The target is the flagellar protein FliJ from Gammaproteobacteria, possibly represented here by a single domain. The binding site spans helical stretches and a connecting loop, mixing hydrophobic side chains with charged ones.

Target sequence: MSPFITDIFAAQQACLDAMRSGDVERTHTAWQRYDERIRRMPLADLLPADLRRVLVGHRALEEAASAARDKLAEQRQTMTRQQDADRAYRSSQAGTVQR

The binder is an antibody Fv, and it starts as: VH: EVQLQQSGAELVKPGASVKLSCTASGFTVNVEVDHWVKQRPEQGLEWIGRILDFLGKPKYDPKFQGKATITADTSSNTAYLQLSSLTSEDTAVYYCARGLYLNYWGQGTTLTVSS VL: DIVLTQSQKFMSTSVGDRVSVTCKASQNVGNSLAWYQQKPGQSPKALIYSASSRNSGVPDRFTGSGSGTDFTLTISNVQSEDLAEYFCQQDHGFPLTFGGGTKLEIK

In silico complex, binder last:
């Protein structure tokens, strides 16, 4: 196995580990490092088996990142509903003073 | 459901160029390899090349170097095969195939090169 | 180029039979061999990848076997809808290449 492919697998694992940790800065750094490595690699020239192994790992990262984004969006929507309810409650209390 | 929809049949004159398209739908993650395959009754199936969608980098069978140009537009999930300096030898059905193992195939596009 | 030879161009069989389509590679391709079915007037359909793994939706009666240079697609309990041409394909090296095909006729 080429040492470049081994380095790609290590970078993919670092991305997965960072996402599991929930550390936003660590995740951002791991993705930047991985992106730089994947773009420098001569992927078009890899033998089909080697390319498949890299792309299977890449697809797994994309799926994990998509799932993480969906979970964060769901959490933000829940928080927004809570903030809107609190705002409405405070407004109804303030409005009873007028008229 | 995964589907590959190819552009319609083409009738062209020798010396012209043509650009065939293949649009994909039903994929959950957009990290794929697009292949192009030529089929003639007497010559069977011939792999033309592939492109890595997210990097835009093609790889060709040397026999098609200079004849074929493969490109992709990731925003529309569409791969393209351009064939230049057409001759009667280019008359064939052209398939797009997608996936790590050429798992999904389009319906094919018939190209006829006739004077 | 890696040449894939399917020595039988035509095969004839009956419903319920077992038939074997062979593919010989000009060099060792490990398990990097796939099988495709092409029915008359249709595009190829992926049957087998990695020598023996079935694609989604492929019936159990299609079995891939072999490694290295000698590969077999076995169709047990042949059905009338199996009337097709069968191609092997290697992705061990560039360019990707296909076998010449085997046309299966059902009596």

Binder residues always carry HC (heavy chain) or LC (light chain), while residues without a prefix belong to FliJ. Numbering runs sequentially along each chain. Every variant is compared with the parent sequence, meaning the best design so far. The structures and binding effects are all model predictions, so experiments could tell a different story.

Problem: True or false: the HC K59P variant is predicted to bind FliJ less tightly than the parent sequence.

Solution: True, its predicted binding is weaker. HC Lys59, in CDR-H2, forms a salt bridge with Asp45 in the parent. Proline has no charge to offer and also constrains the backbone. Either could matter, but the variant's pose is too uncertain to tell.

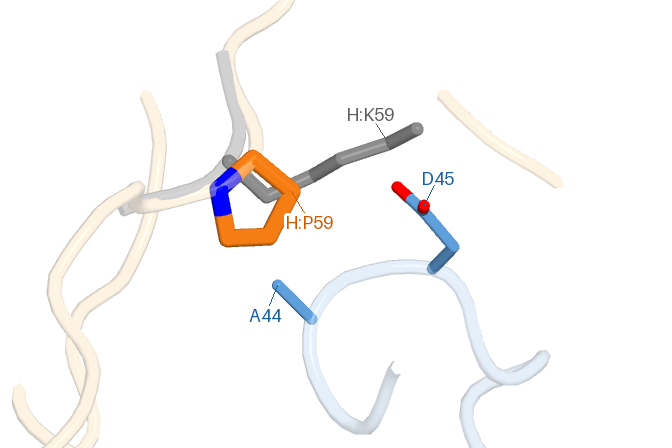
HC K59P overlaid on the parent's pose near Ala44 and Asp45, with the old side chain in gray, the new one in orange and target residues in blue. These views use one predicted model apiece and draw its polar contacts as dashes; only those that persist from model to model count as bonds in the text.

Problem: Is HC L52M deleterious to predicted binding?

Solution: Yes, it is deleterious in the model. HC Leu52, also in CDR-H2, nestles against Leu43 and Leu51. Methionine is hydrophobic too, yet no reliable pose emerges, which suggests that this patch prefers leucine's branched shape to a longer, more flexible chain.

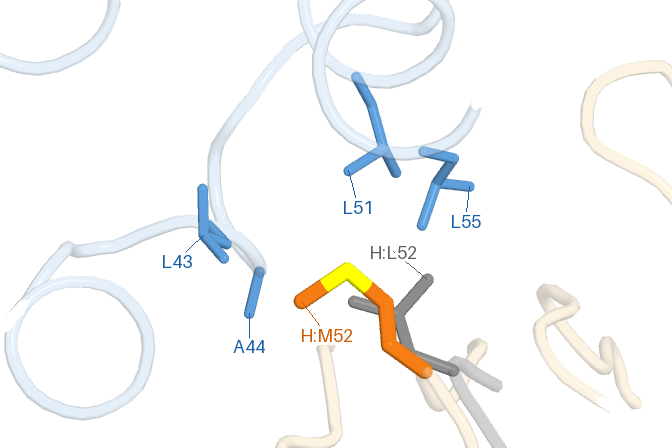
HC L52M with target residues Leu43, Ala44, Leu51 and Leu55.

Problem: Would you expect HC E32D together with LC D91V to help the binder engage FliJ?

Solution: No, the pair should hinder engagement. In the parent, HC Glu32 in CDR-H1 pairs with Arg59, while LC Asp91 in CDR-L3 pairs with Arg52 and rests against Pro48. One acid is shortened and the other removed. The resulting pose is uncertain, and neither replacement can be singled out.

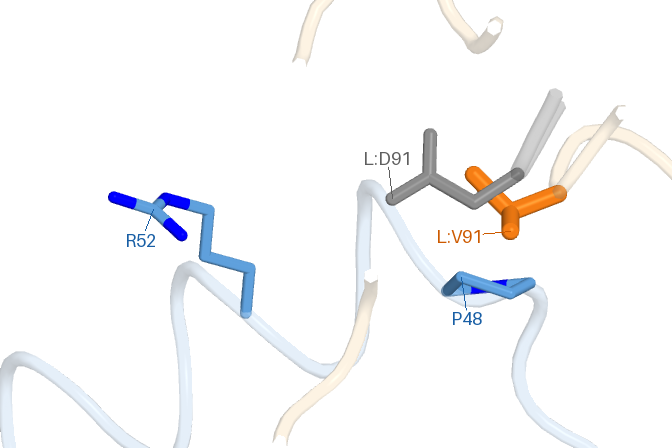
LC D91V beside Pro48 and Arg52.

Problem: True or false: the variant with HC F54L and HC K59E is expected to bind less tightly than the parent sequence.

Solution: True, the model points to weaker binding. HC Phe54 in CDR-H2 normally lies against Leu55, and leucine offers less surface. HC Glu59 would put a negative charge where lysine pairs with Asp45. Repulsion is plausible, though the replacements come together and yield no dependable pose.

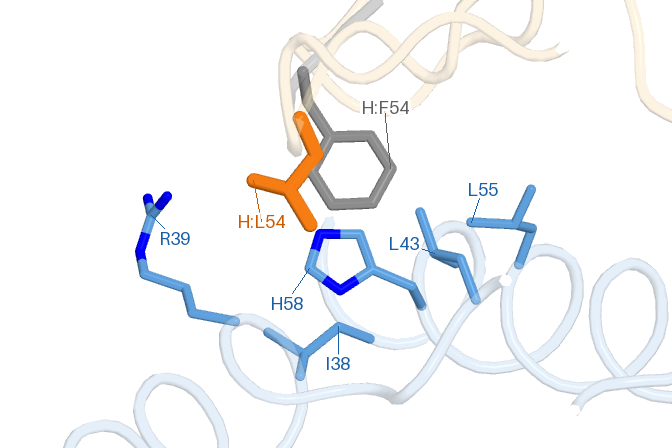
HC F54L with Ile38, Arg39, Leu43, Leu55 and His58.

Problem: Is HC V33A predicted to be deleterious?

Solution: No, it comes out neutral. HC Val33 in CDR-H1 only grazes Leu55, and alanine makes no consistent contact with the target. That marginal touch apparently contributes little. With no gain, the parent sequence stays.

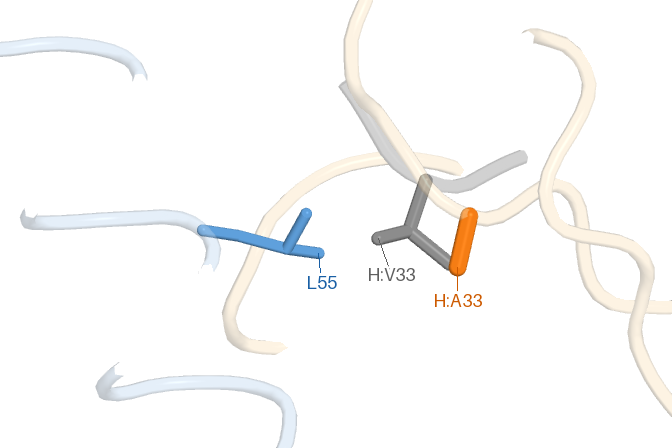
HC V33A near Leu55.

Problem: Would you expect HC L52Y to improve engagement?

Solution: No, it should hinder engagement. Tyrosine brings a large ring and a polar hydroxyl to the spot where HC Leu52 meets Leu43 and Leu51. The model cannot place this variant with confidence. As with methionine, a mismatch in shape is a reasonable inference.

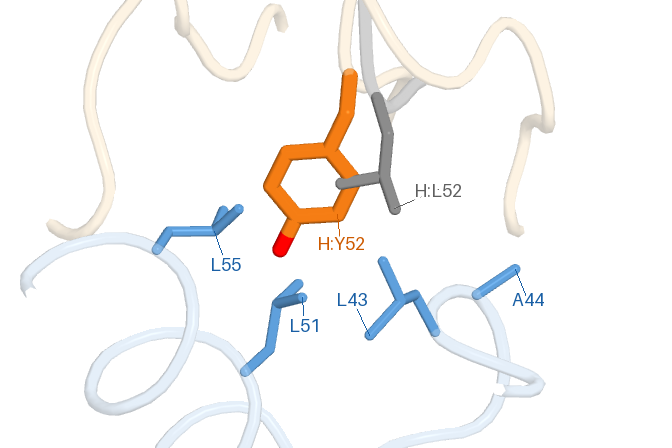
HC L52Y laid onto the parent's pose, with Leu43, Ala44, Leu51 and Leu55.

Problem: True or false: combining LC D91E and LC L96T weakens predicted binding.

Solution: True, the computed binding is weaker. Glutamate keeps the charge that LC Asp91 presents to Arg52 but lengthens the side chain. Threonine puts a smaller, polar residue in place of LC Leu96, which lightly brushes Pro48. Keeping the charge does not suffice in this CDR-L3 pair, and the unsettled pose leaves the cause open.

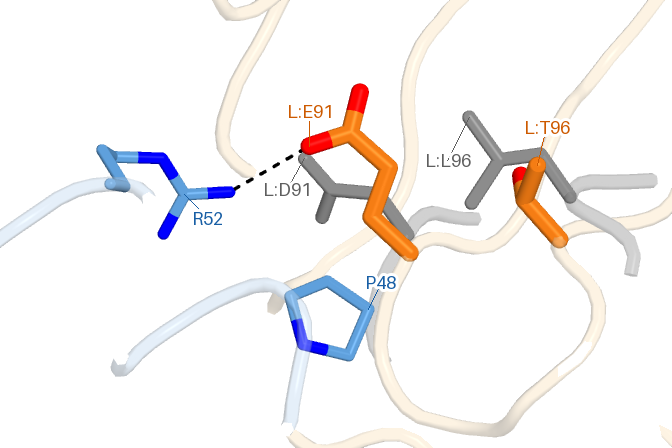
LC D91E and LC L96T near Pro48 and Arg52.

Problem: Is LC D91Y deleterious to modelled binding?

Solution: No, it is predicted to be neutral. LC Tyr91 still rests on Pro48 but gives up the salt bridge to Arg52. Elsewhere, LC Phe94 loses its contact with Pro48, while HC Val29 gains one with Arg59 and HC Leu100 gains one with Leu51. The bridge thus seems dispensable here, perhaps because the new packing compensates. The parent sequence is retained.

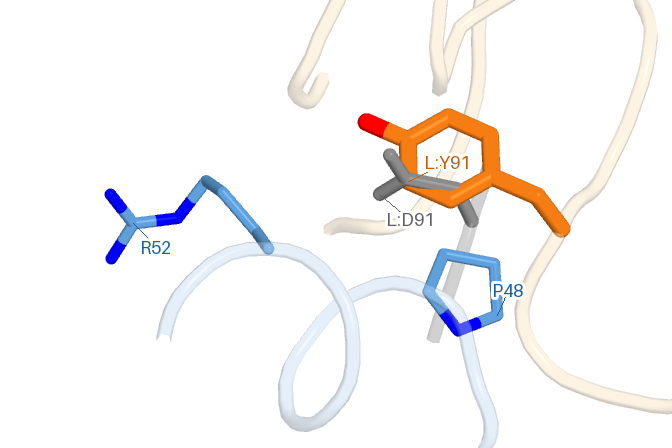
LC D91Y beside Pro48 and Arg52.

Problem: Would you expect HC V31G to help the binder engage its target?

Solution: No, predicted engagement seems unaffected. HC Val31 in CDR-H1 sits against His58 and Glu62, whereas glycine keeps no lasting contact. The valine side chain appears to add little overall, and the parent sequence again stays.

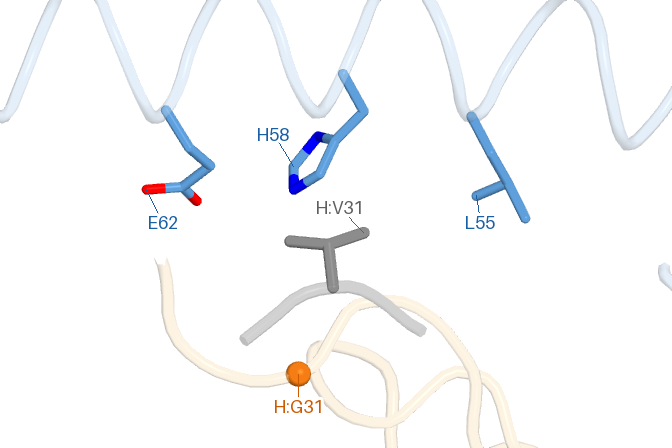
HC V31G with Leu55, His58 and Glu62.

Problem: True or false: the variant carrying HC E32R and LC D91L is modelled to bind less tightly than the parent sequence.

Solution: True, it is modelled to bind less tightly. HC Arg32 would face Arg59 with a like charge, and LC Leu91 cannot form a salt bridge to Arg52. Since tyrosine is tolerated at LC 91, the charge reversal is a tempting suspect. However, it is not tested alone, and the pose is unresolved.

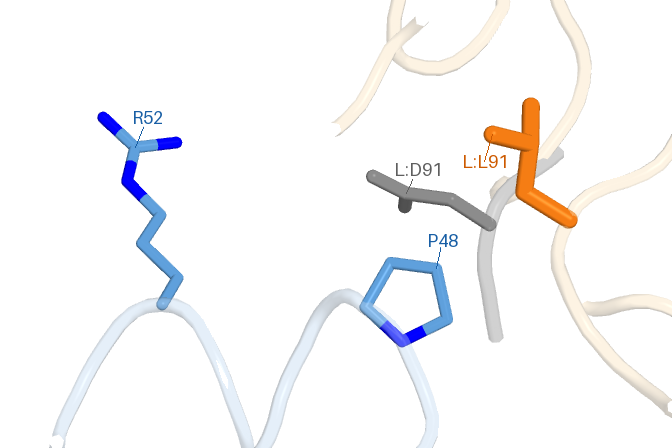
LC D91L beside Pro48 and Arg52.

Problem: Are HC L55T and HC Y101H, taken together, deleterious to predicted binding?

Solution: Yes, the prediction is unfavorable. In the parent, HC Leu55 in CDR-H2 leans on Arg39 and Leu43, and HC Tyr101 in CDR-H3 both lies against Arg52 and hydrogen bonds to it. The new side chains are smaller and more polar, so either might fit less well. No trustworthy pose is available to help separate them.

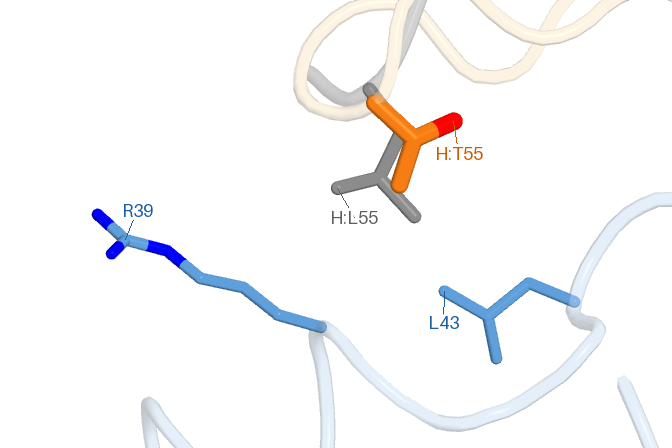
HC L55T near Arg39 and Leu43.

Problem: Would you expect HC K57M plus LC L96R to aid engagement?

Solution: No, they should hinder it. HC Lys57 in CDR-H2 makes only glancing contact with Arg39, Met41 and Ala44, as LC Leu96 does with Pro48. The variant removes one positive charge and adds another at a hydrophobic position. Such light contacts do not explain the result, and the new pose is uncertain.

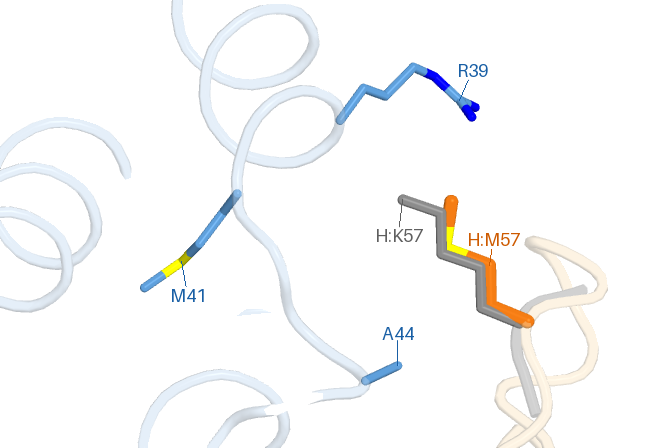
HC K57M overlaid on the parent's pose, with Arg39, Met41 and Ala44.

Problem: True or false: HC V33H with HC L52G gives weaker predicted binding than the parent sequence.

Solution: True, weaker binding is predicted. Histidine adds bulk at HC 33, on the fringe of Leu55, while glycine removes the HC 52 side chain that meets Leu43 and Leu51. Crowding or lost packing could be responsible, but this variant, with no well-defined pose, cannot distinguish them.

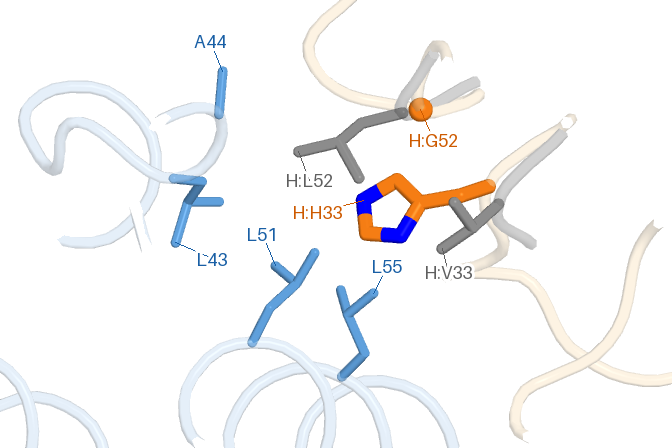
HC L52G and HC V33H laid onto the parent's pose, with Leu43, Ala44, Leu51 and Leu55.

Problem: Is HC Y101F deleterious in the model?

Solution: Yes, it is predicted to harm binding. Phenylalanine keeps the ring that HC Tyr101 lays against Arg52 and lacks only the hydroxyl. Although the variant's pose is unreliable, so small a change suggests that the hydrogen bond to Arg52 matters.

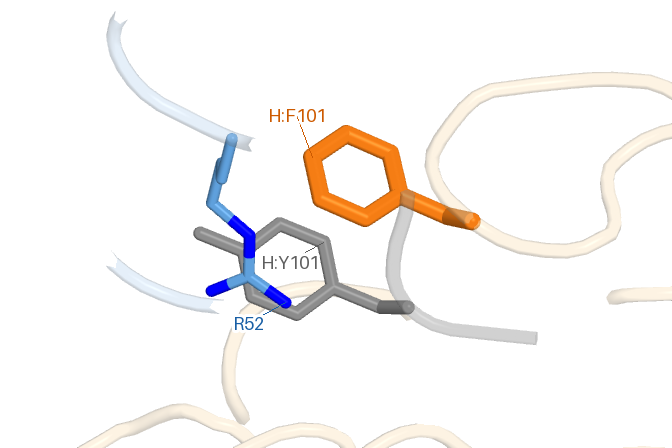
HC Y101F beside Arg52.

Problem: Would you expect HC L52G on its own to help engagement?

Solution: No, it should hinder engagement even without HC V33H. Glycine leaves nothing to cover Leu43 and Leu51, and no convincing pose results. With methionine, tyrosine and glycine all faring worse, this position seems to need leucine's particular size and shape.

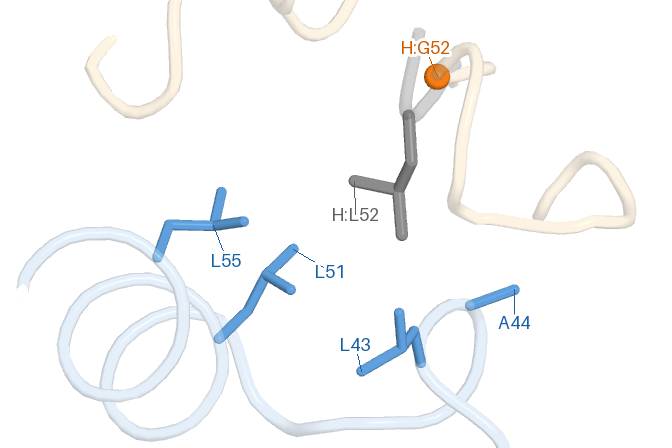
HC L52G with Leu43, Ala44, Leu51 and Leu55.

Problem: True or false: the HC V29Y variant is predicted to bind less tightly than the parent sequence.

Solution: False; it is predicted to bind much more tightly. HC Val29 in CDR-H1 touches Glu62 and Glu63. Tyrosine keeps both contacts, reaches Arg59 as well, and adds a hydrogen bond to Glu63. A broad ring with a polar tip probably suits this charged helical surface, since it can lie along the long side chains while bonding to an acid. The gain comes even though HC Phe54 loses contact with Leu55. This variant becomes the parent sequence.

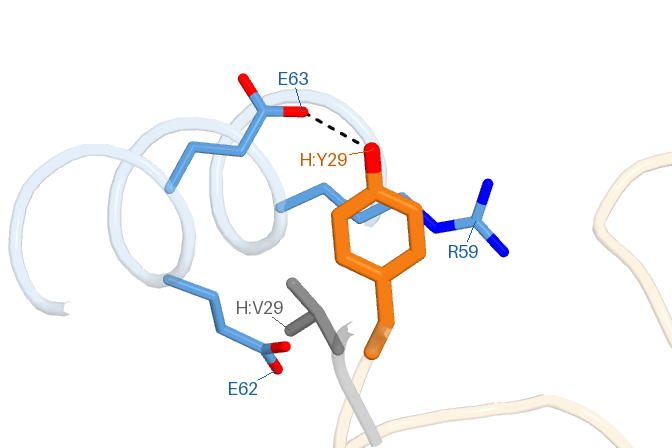
HC V29Y with Arg59, Glu62 and Glu63.

Problem: Is the combination of HC V31A and LC H92L deleterious to predicted binding?

Solution: No; the model finds it advantageous. In the new parent, HC Val31 touches His58 and its backbone hydrogen bonds to Glu62. Alanine preserves both and adds a backbone hydrogen bond to Arg59. In CDR-L3, LC Leu92 merely skims Leu47 and Pro48, just as histidine does. Meanwhile, HC Phe54 trades Ile38 for Leu55 and His58, and HC Lys57 gains a hydrogen bond to the Arg39 backbone.

The smaller alanine may let its loop settle more favorably, but neither replacement is tested alone, so the credit belongs to the pair. Both join HC V29Y in the parent sequence.

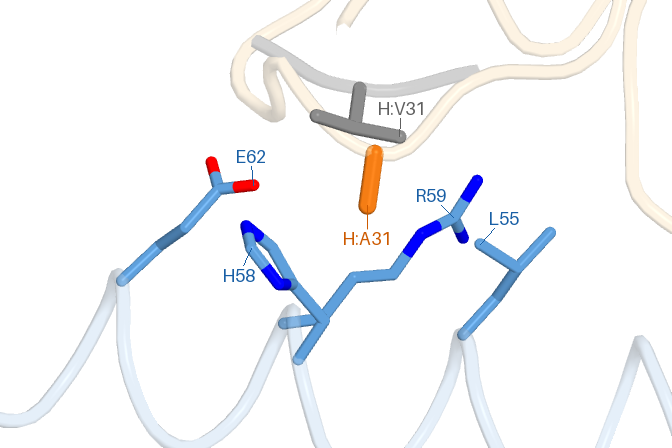
HC V31A with Leu55, His58, Arg59 and Glu62.

Problem: Would you expect HC Y29H together with HC L55V to help engagement?

Solution: No, they should hinder it. HC His29 retains contact with Arg59 but loses Glu62 and Glu63, including the hydrogen bond. HC Leu55 now lies against Ile38 and Arg39, which valine hardly reaches. HC Lys57 also loses a hydrogen bond to the Met41 backbone. Both shorter side chains give up contacts, so either or both may be responsible, and the parent sequence stands.

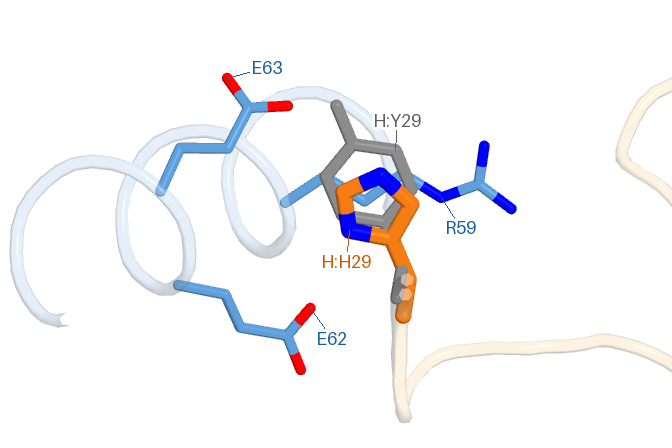
HC Y29H with Arg59, Glu62 and Glu63.

The best design overall carries HC V29Y, HC V31A and LC H92L. Its predicted binding is far better than that of the starting design, and its interface is modelled with moderate confidence.

Final sequence: VH: EVQLQQSGAELVKPGASVKLSCTASGFTYNAEVDHWVKQRPEQGLEWIGRILDFLGKPKYDPKFQGKATITADTSSNTAYLQLSSLTSEDTAVYYCARGLYLNYWGQGTTLTVSS VL: DIVLTQSQKFMSTSVGDRVSVTCKASQNVGNSLAWYQQKPGQSPKALIYSASSRNSGVPDRFTGSGSGTDFTLTISNVQSEDLAEYFCQQDLGFPLTFGGGTKLEIK

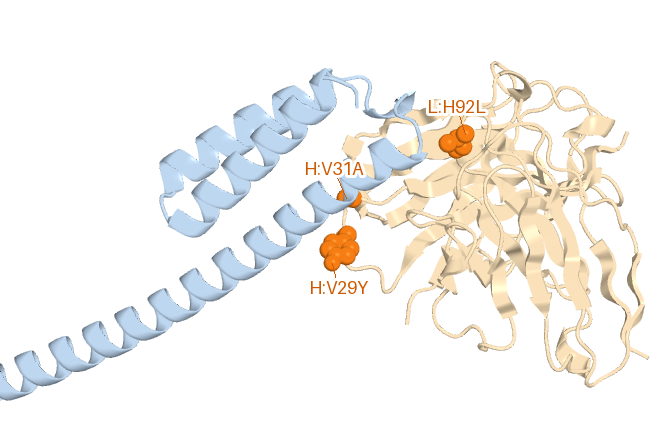
The final complex, with the target in pale blue, the binder in pale orange and side chains that differ from the start as orange spheres.

So what does FliJ want from a binder? Along Arg59, Glu62 and Glu63, the predictions favor a large, hydrogen-bonding aromatic, with tyrosine at HC 29 giving the clearest gain. Nearby, HC 31 can be small: alanine, introduced alongside LC Leu92, leaves the hydrogen bonding to its backbone. The predictions also favor leucine at HC 52 against Leu43 and Leu51, and a hydroxyl-bearing tyrosine at HC 101 against Arg52.

Further modelled packing comes from HC Phe54, HC Leu55, HC Leu100 and LC Phe94, while HC Arg50 and HC Lys57 hydrogen bond to the target's backbone. The predictions support keeping HC Lys59 opposite Asp45 and, on evidence from paired replacements only, HC Glu32 opposite Arg59. There is more latitude at LC 91, which accepts aspartate or tyrosine, and at HC 33, which accepts valine or alanine.

The predictions argue against reshaping HC Leu52, removing the HC Tyr101 hydroxyl or putting proline at HC 59. More tentatively, they discourage shrinking HC Tyr29 or HC Leu55, and placing like charges opposite Asp45 or Arg59.